Side-chain replacements in a minibinder against a Roseobacter DUF1971 protein

The target was the DUF1971 domain-containing protein from uncultured Roseobacter sp., possibly a single domain of it.

Target sequence: MPEGLQKYRETPPFTADDVPPSLLRDHATKEGVWACVCVTDGRISLHIVDDDVEQMHELSSGEKYLVAPMLRHRVALSEDAVFHIEFLQKALESDDDPHD

Starting binder sequence: QFYLSEEEKKEKLKKIIRRFIIELEVFLEIEVSRKEIKEVLEDYKKMFKSVLGDEPINVPFFAEEGKLVKEFAEGISIDEFIKKVEEFLKENQ

This is the structural model for those sequences.
């Protein structure tokens, strides 16, 4: 995990019944936005498209996966899956590093 | 046809607003197409109208549930509210 990441937003838990549909299609976070996918029950399949190669990572209860900014991905949920997302960014003091 | 109490109407709106705020907060963090923004906002417009009809959005529980919704929803029509949210989302993409 890159040093200096700070969580600034956390979603409530999602289930198959209330997950935003955009997360189930290929998408990416905006520049400068890390997303940590956090599974609390069941399983999700995290599909990542990286350098024209699609990879799948299965996440079970208690597992997390940190998605870098602008990396295309999507999730697929088992029937009993529960997960949430933590959004992180680098601390603002990195932007104010010494002018000298 | 049956009677909805003001309390039942209030609770139904509260649930819709909560889901809406969550959806908007996700949209602020991801790249999302104009088409997807429009489709989602049209769905929420229908949900709000199913409870409010042509009434403006200005019920007190909006103020408790979401800062984003409160900022845009002070006594305006549902159509105008959704239009303002759409413009906000497009500018933040």
């Amino acid at each position: 995990m890159p040093e200096g990441l700070q969580k600034y937003r956390e979603t409530p838990p999602f289930t198959a019944d209330d997950v935003p549909p955009s997360l189930l299609r290929d998408h990416a976070t905006k520049e400068g936005v890390w997303a940590c996918v956090c599974v609390t029950d069941g399983r999700i399949s995290l599909h990542i498209v990286d350098d024209d190669v699609e990879q799948m990572h299965e996440l079970s209860s208690g597992e997390k996966y940190l998605v870098a900014p602008m990396l295309r991905h999507r999730v697929a949920l088992s029937e009993d899956a529960v997960f949430h997302i933590e959004f992180l960014q680098k601390a603002l003091e990195s932007d104010d590093d010494p002018h000298d | 046809q049956f009677y909805l109490s003001e309390e039942e109407k209030k609770e139904k709106l509260k649930k819709i607003i909560r889901r809406f705020i969550i959806e908007l907060e996700v949209f602020l963090e991801i790249e999302v197409s104009r088409k997807e923004i429009k489709e989602v906002l049209e769905d929420y417009k229908k949900m709000f109208k199913s409870v409010l009809g042509d009434e403006p959005i200005n019920v007190p529980f909006f103020a408790e549930e979401g800062k984003l919704v409160k900022e845009f929803a002070e006594g305006i029509s549902i159509d105008e509210f959704i239009k303002k949210v759409e413009e906000f989302l497009k500018e933040n993409q």

All structures, and the binding outcomes drawn from them, were computed rather than measured.

The first design made L28F+E29D in the binder's helix 1. The L28 backbone had hydrogen-bonded to target K30, while E29 had hydrogen-bonded to target Y8, formed a salt bridge with target R9, touched target F87 and paired backbones with target K30. Computed binding went down sharply, leaving the starting binder as the incumbent. No reliable pose emerged, so neither added bulk nor the shorter acid could be tied to a lost contact.

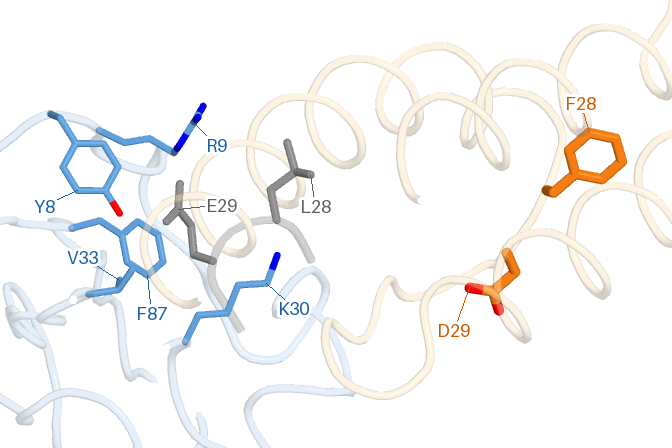
L28F+E29D laid onto the earlier pose near target Y8, R9, K30 and F87, with old side chains gray, new ones orange and target residues blue. Each close-up shows one of several predicted models, with close polar atoms joined by dashes; the description keeps to bonds found in a majority of the models.

In E25A+E31L+E36D+Q93E, binder E25 and E36 had formed salt bridges with target R9 and R25, respectively. Loop residue E31 had paired backbones with target A28 and rested on target K30, which Q93 only grazed. The design ranked worse. L31 kept its predecessor's contacts and added target M70, and D36 kept its bridge, but A25 hardly reached target R9. That loss was a plausible cause, though it was not isolated.

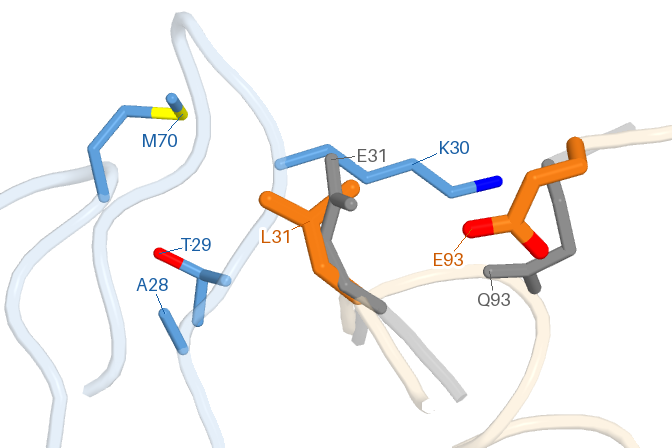
E31L and Q93E with target A28, T29, K30 and M70.

F27Y+E29D shortened the acid facing target Y8, R9 and F87 and added a hydroxyl to binder F27, which had brushed target S22 and K30. The pair was predicted to be neutral, and the incumbent stayed. D29 reproduced the glutamate's contacts, while Y27 remained peripheral. Aspartate therefore appeared tolerable, which pointed to L28F as the likelier problem in the first design.

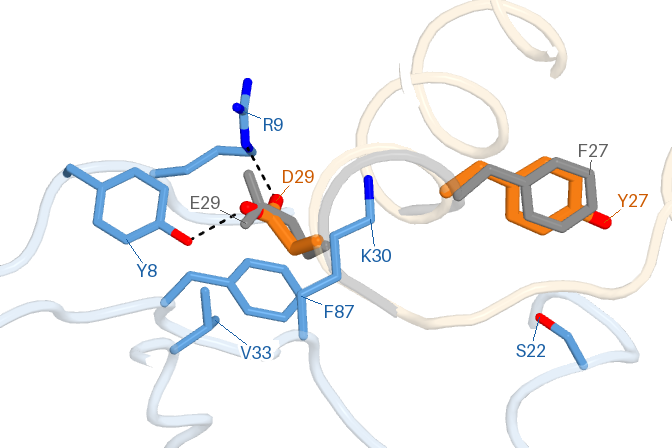
F27Y+E29D with target Y8, R9, S22, K30 and F87.

R18K+E25I changed helix 1, where R18 had scarcely met target P12 and E25 had paired with target R9. This design ranked better and became the incumbent. K18 formed a salt bridge with target D18 and a hydrogen bond to the target P13 backbone. I25 lay against target R9, T11 and F87, and binder I22 gained target P20. Nonpolar packing may have more than repaid the lost bridge at position 25, but the lysine could also have supplied the gain.

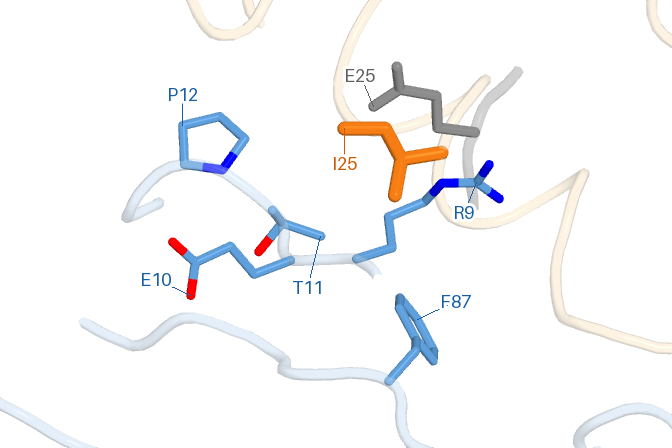
E25I with target R9, T11, P12 and F87.

F27Y+E29Q revisited the binder ring near target S22 and K30 and removed the charge that had paired with target R9. The result was a poorer predicted binder. Y27 settled against target S22, and Q29 kept the hydrogen bonds and aromatic contacts, but the salt bridge disappeared and binder I25 left target T11. Since F27Y had been tolerated alongside aspartate, the missing negative charge seemed the better explanation.

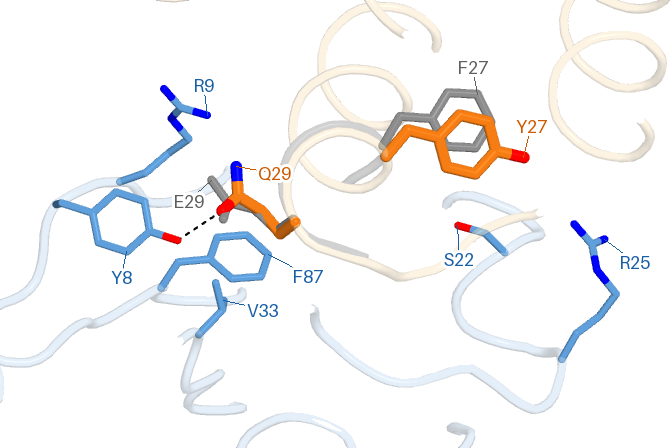
F27Y+E29Q with target Y8, R9, S22 and F87.

Next came F27R+I30M. Binder F27 had sat at the rim near target S22, and loop residue I30 had leaned on target H27 and A28. Computed binding went down. R27 brought a positive charge close to target R25, while M30 retained only target H27. Either repulsion or a looser loop fit could have been responsible.

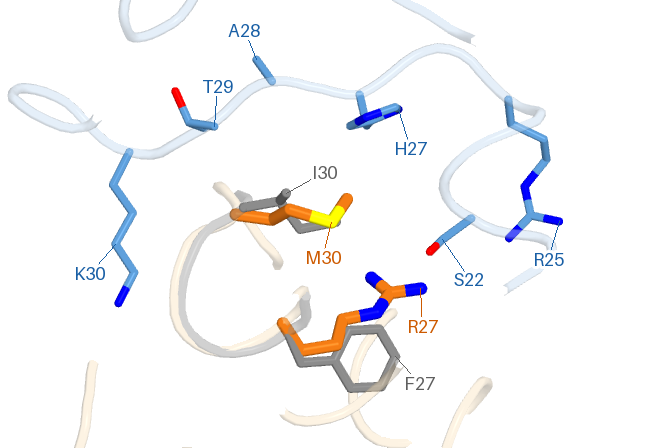
F27R+I30M with target S22, R25, H27 and A28.

K18I+R19A+V26N+E65R replaced the helix 1 residues K18 and R19, both in contact with target D18, along with V26, against target L23, and loop residue E65, against target P12. The design ranked far worse. Neither I18 nor A19 held a lasting contact, N26 set a polar amide against target L23, and R65 touched target Y8 near the like-charged target R9. Each was a plausible cost, and their shares could not be separated.

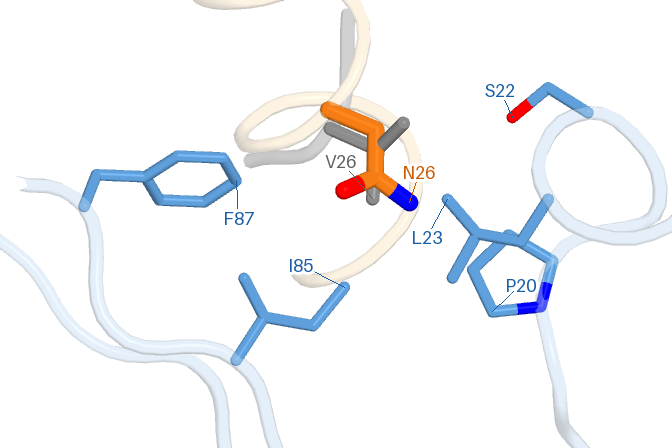
V26N with target P20, S22, L23 and F87.

In K18R+I30N+E31D+K67P, binder K18 had engaged target P13 and D18, I30 had touched target H27 and A28, and E31 had met target A28 and K30. K67, in helix 3, had no regular partner on the target. Computed binding went up, and all these replacements were carried forward.

The pose shifted. N30 rested on target A28, and D31 kept the backbone pairing there while reaching target M70. Binder R19 gained hydrogen bonds to the backbones of target D17 and V19, and binder E36 gained a salt bridge with target R72. These gains may have outweighed the loss of the lysine's contacts and of some helix 1 packing against target T11, P20 and L23. No single replacement could be credited.

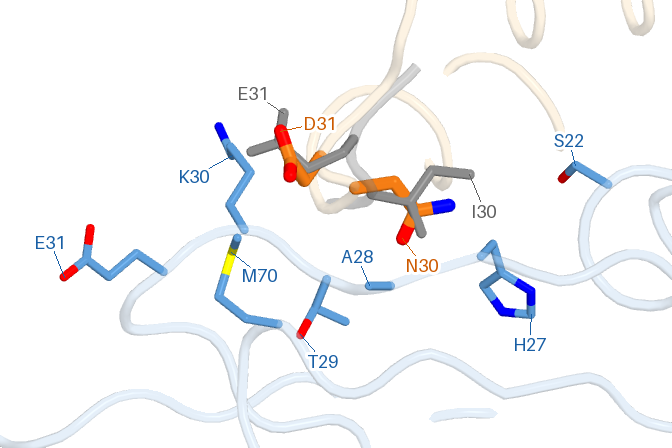
I30N and E31D with target H27, A28, K30 and M70.

I22G+D31P+V40I+K83E altered binder I22, which had covered target P12 and F14, and D31, the backbone partner of target A28. V40 had only skimmed target S22 and R25, and K83 had made no stable contact. The combination was predicted to be strongly deleterious. G22 gave up the hydrophobic packing, and P31, lacking an amide hydrogen, touched target T29 and K30 without the backbone bond. Helix 2 also lost salt bridges to target R25 and R72. A new bridge from binder K15 to target D17 apparently could not compensate.

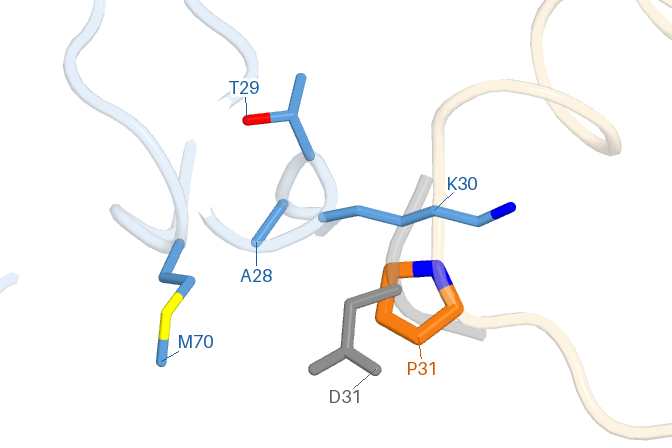
D31P with target A28, T29, K30 and M70.

Before E23H+M47I, binder E23 had lain on target P20 and hydrogen-bonded to target S22, while M47 in helix 2 had touched target P21. This design was expected to be a much weaker binder. H23 kept the proline contact without the hydrogen bond, I47 no longer held target P21, and the binder's bridge to target R72 was lost. The longer, flexible originals probably suited this short target helix better.

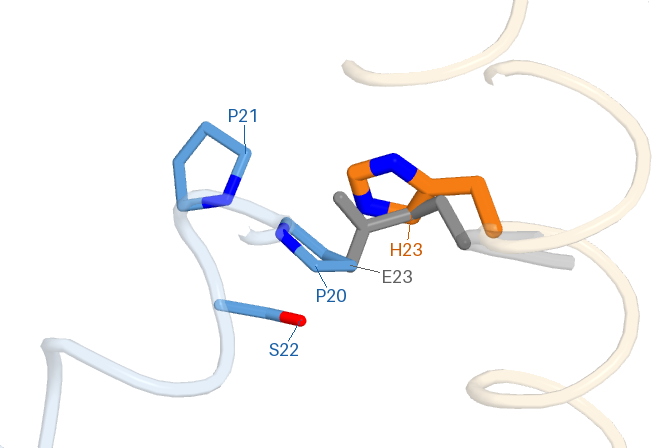
E23H with target P20, P21 and S22.

E23M+L28R+D43L+M47F changed those same binder positions together with L28, whose backbone had bonded to target K30, and D43, which had touched target P21 and paired with target R25. Computed binding fell steeply. The binder could not be placed with confidence, so contacts offered no explanation. Removing acids and adding an arginine near basic target residues may have contributed.

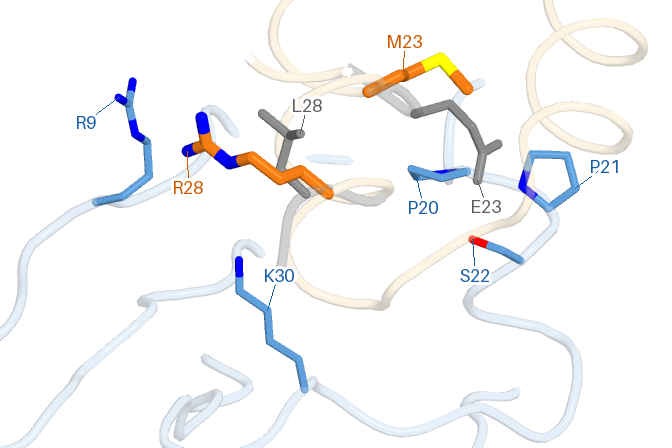
E23M and L28R with target R9, P20, S22 and K30.

L28F+E29K enlarged binder L28, beside target K30, and reversed the charge of E29, the partner of target R9. It ranked far below the incumbent and yielded no dependable pose. Lysine would be expected to repel target R9, but L28F had already accompanied a large drop, so charge reversal could not take all the blame.

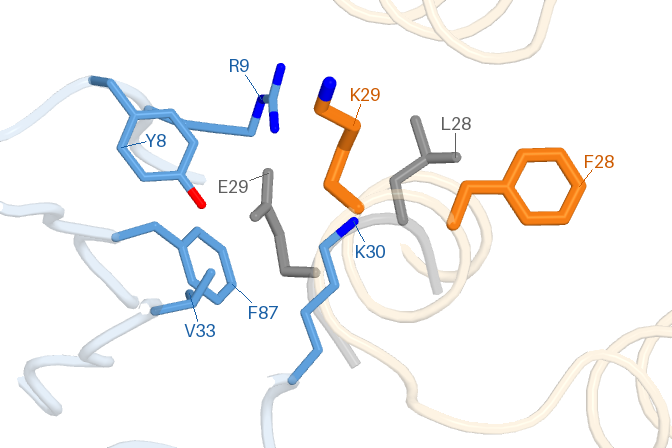
L28F+E29K with target Y8, R9, K30 and F87.

In R19K+L28A+N30S+E36Q, binder R19 had hydrogen-bonded to the backbones of target D17, D18 and V19. Binder L28, N30 and E36 had met target K30, A28 and R72, respectively. The design was a much poorer predicted binder. K19 lay along target D18 through P21 but hydrogen-bonded only to target D17. Binder A28 kept its backbone bond, S30 made only glancing contact, and Q36 lost the salt bridge. The thinner polar network suggested that arginine's branched donor group, the acid at position 36, or both mattered.

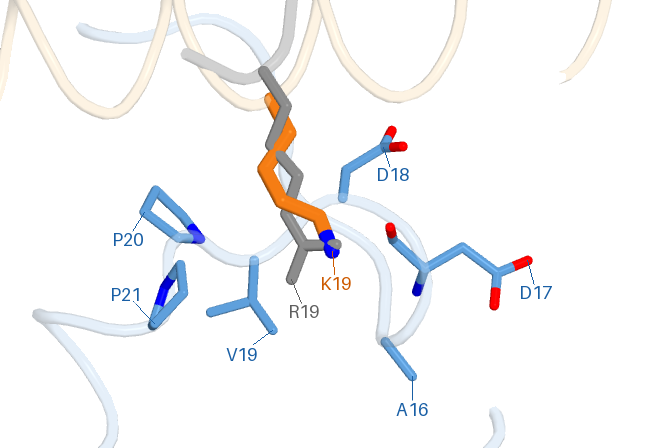
R19K with target D17, D18, V19, P20 and P21.

R19K+E29K+D31N+E36D replaced the binder's partners for the target D17 to V19 backbone and for target R9, A28 and R72, in that order. Computed binding again dropped a long way. The pose was too uncertain to read contacts from. Reversing the charge beside target R9 was the most drastic chemical change and a reasonable suspect, though the milder replacements were not cleared.

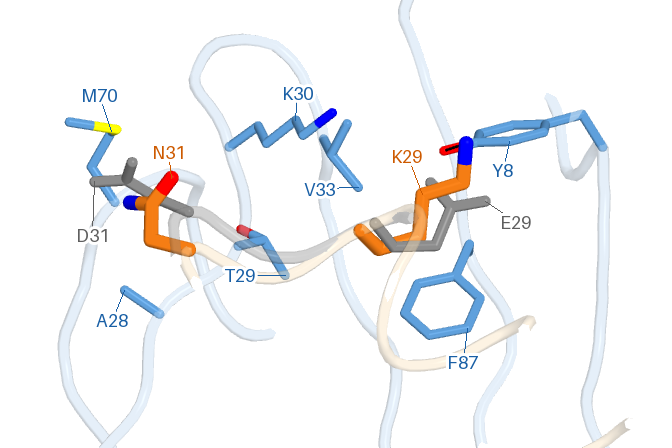
E29K and D31N with target Y8, A28, K30, M70 and F87.

I22V+E39S trimmed binder I22, on target P12 and F14, and the helix 2 residue E39, which had formed a salt bridge with target R25. The pair was predicted to be deleterious. V22 preserved the hydrophobic contacts, whereas S39 hardly reached target R25. The lost bridge was the more visible explanation, although the smaller valine may also have cost something.

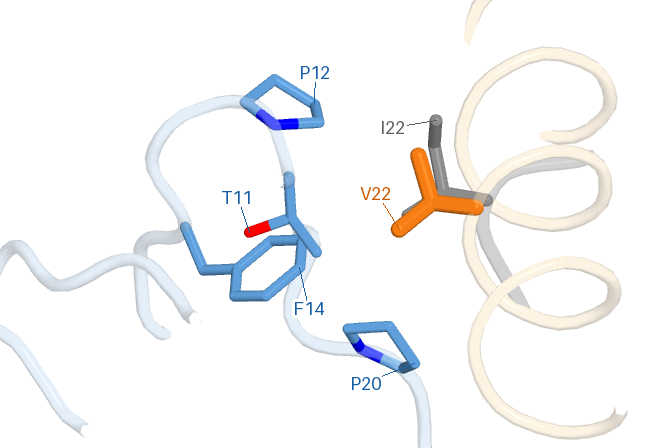
I22V with target T11, P12, F14 and P20.

K12E+F27L changed helix 1 residues that had no persistent target contact in the incumbent. The design was a better predicted binder and took over as the incumbent. Neither E12 nor L27 engaged the target, so contacts did not explain the gain. An effect on overall charge or on the binder's own packing was possible.

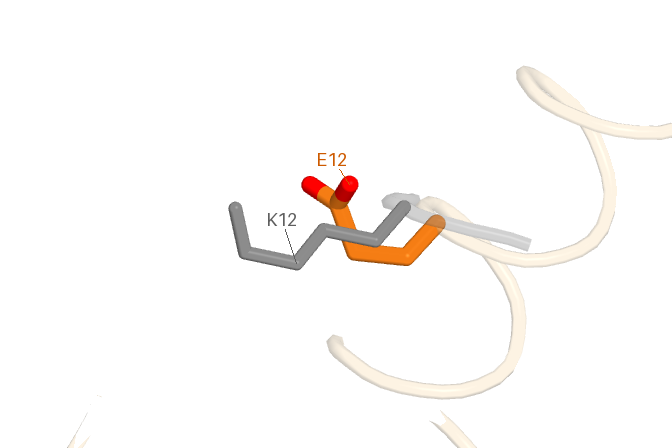
K12E, with no target residue near enough to be drawn.

I17L+K70G, in binder helices 1 and 3, likewise replaced residues without a lasting target contact. It ranked far worse. The new residues also stayed off the target, but binder R19 lost its bonds to the target D18 and V19 backbones, and E23 lost its bond to the target S22 backbone. Binder R18 meanwhile gained target P13 and D18. Glycine in a helix, or altered packing around L17, may have disturbed the interface indirectly.

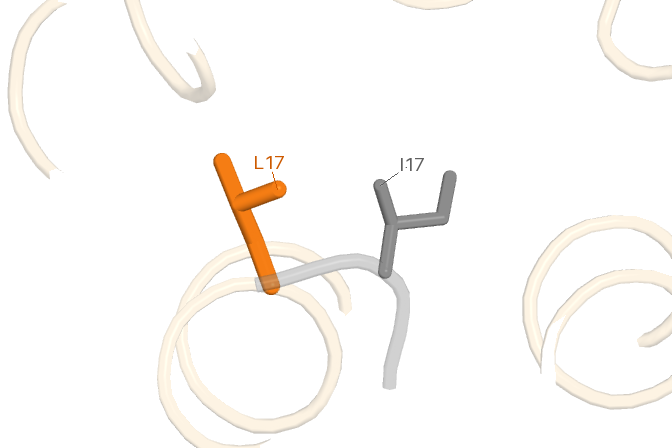
I17L, with no target residue within drawing range.

R19Y+I25L+E29L+N30F replaced binder R19, on the target D17 to V19 backbone, I25, on target R9, E29, on target Y8, R9 and F87, and N30, on target A28. Computed binding went down heavily, and the incumbent was retained. No trustworthy pose was available to explain the fall, but tyrosine and leucine were unlikely to reproduce the polar interactions of R19 and E29.

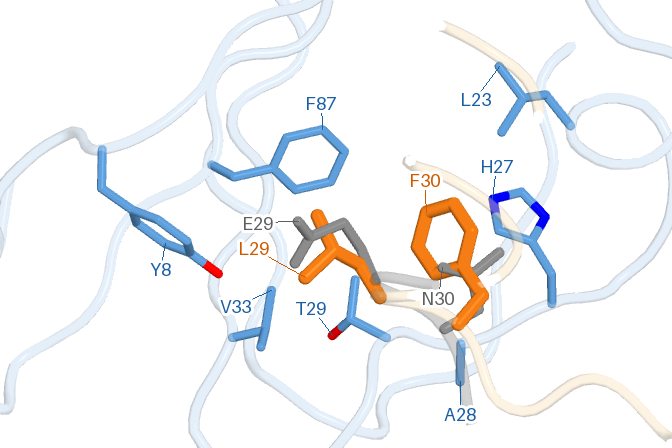
E29L and N30F with target Y8, H27, A28 and F87.

The best design overall carried K12E+E25I+F27L+I30N+E31D+K67P, with position 18 back at its original arginine. It ranked far better than the starting binder, and its interface was predicted with confidence.

Best binder sequence: QFYLSEEEKKEELKKIIRRFIIELIVLLENDVSRKEIKEVLEDYKKMFKSVLGDEPINVPFFAEEGPLVKEFAEGISIDEFIKKVEEFLKENQ

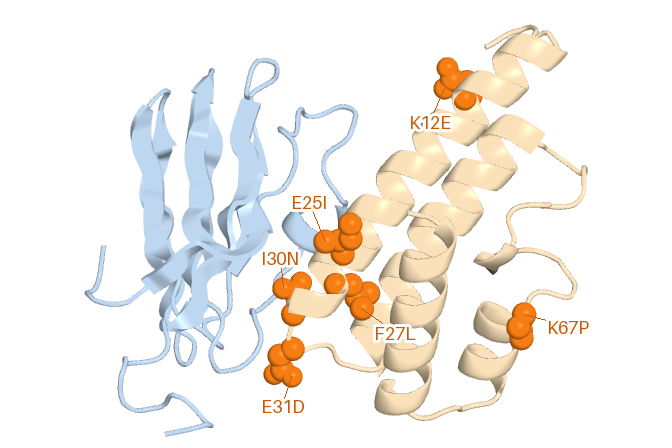
The whole final complex, with the target pale blue, the binder pale orange and side chains that differ from the start as orange spheres.

The predictions favored a helix 1 that mixed polar anchors with aliphatic packing. Arginine at binder position 19 bonded to the target D17 to V19 backbone, isoleucine at 22 covered target P12 and F14, glutamate at 23 met target P20 and S22, and isoleucine at 25 lay against target R9. Binder position 29 did best with an acid facing target Y8 and R9, with aspartate apparently tolerated in place of glutamate. Leucine was preferred at 28, although only its backbone bonded to the target.

In the following loop, the favored design had asparagine at 30 and aspartate at 31, with a backbone able to pair with target A28. Its helix 2 offered acids at 36, 39 and 43 to target R72 and R25, and set Y44 and M47 against target P21.

The predictions disfavored designs that neutralized those acids, put positive charge near target R9 or R25, replaced binder R19 or L28, or introduced glycine at 22 or 70 or proline at 31. Because every design combined replacements, these preferences remained inferences, and positions away from the interface moved computed binding in both directions.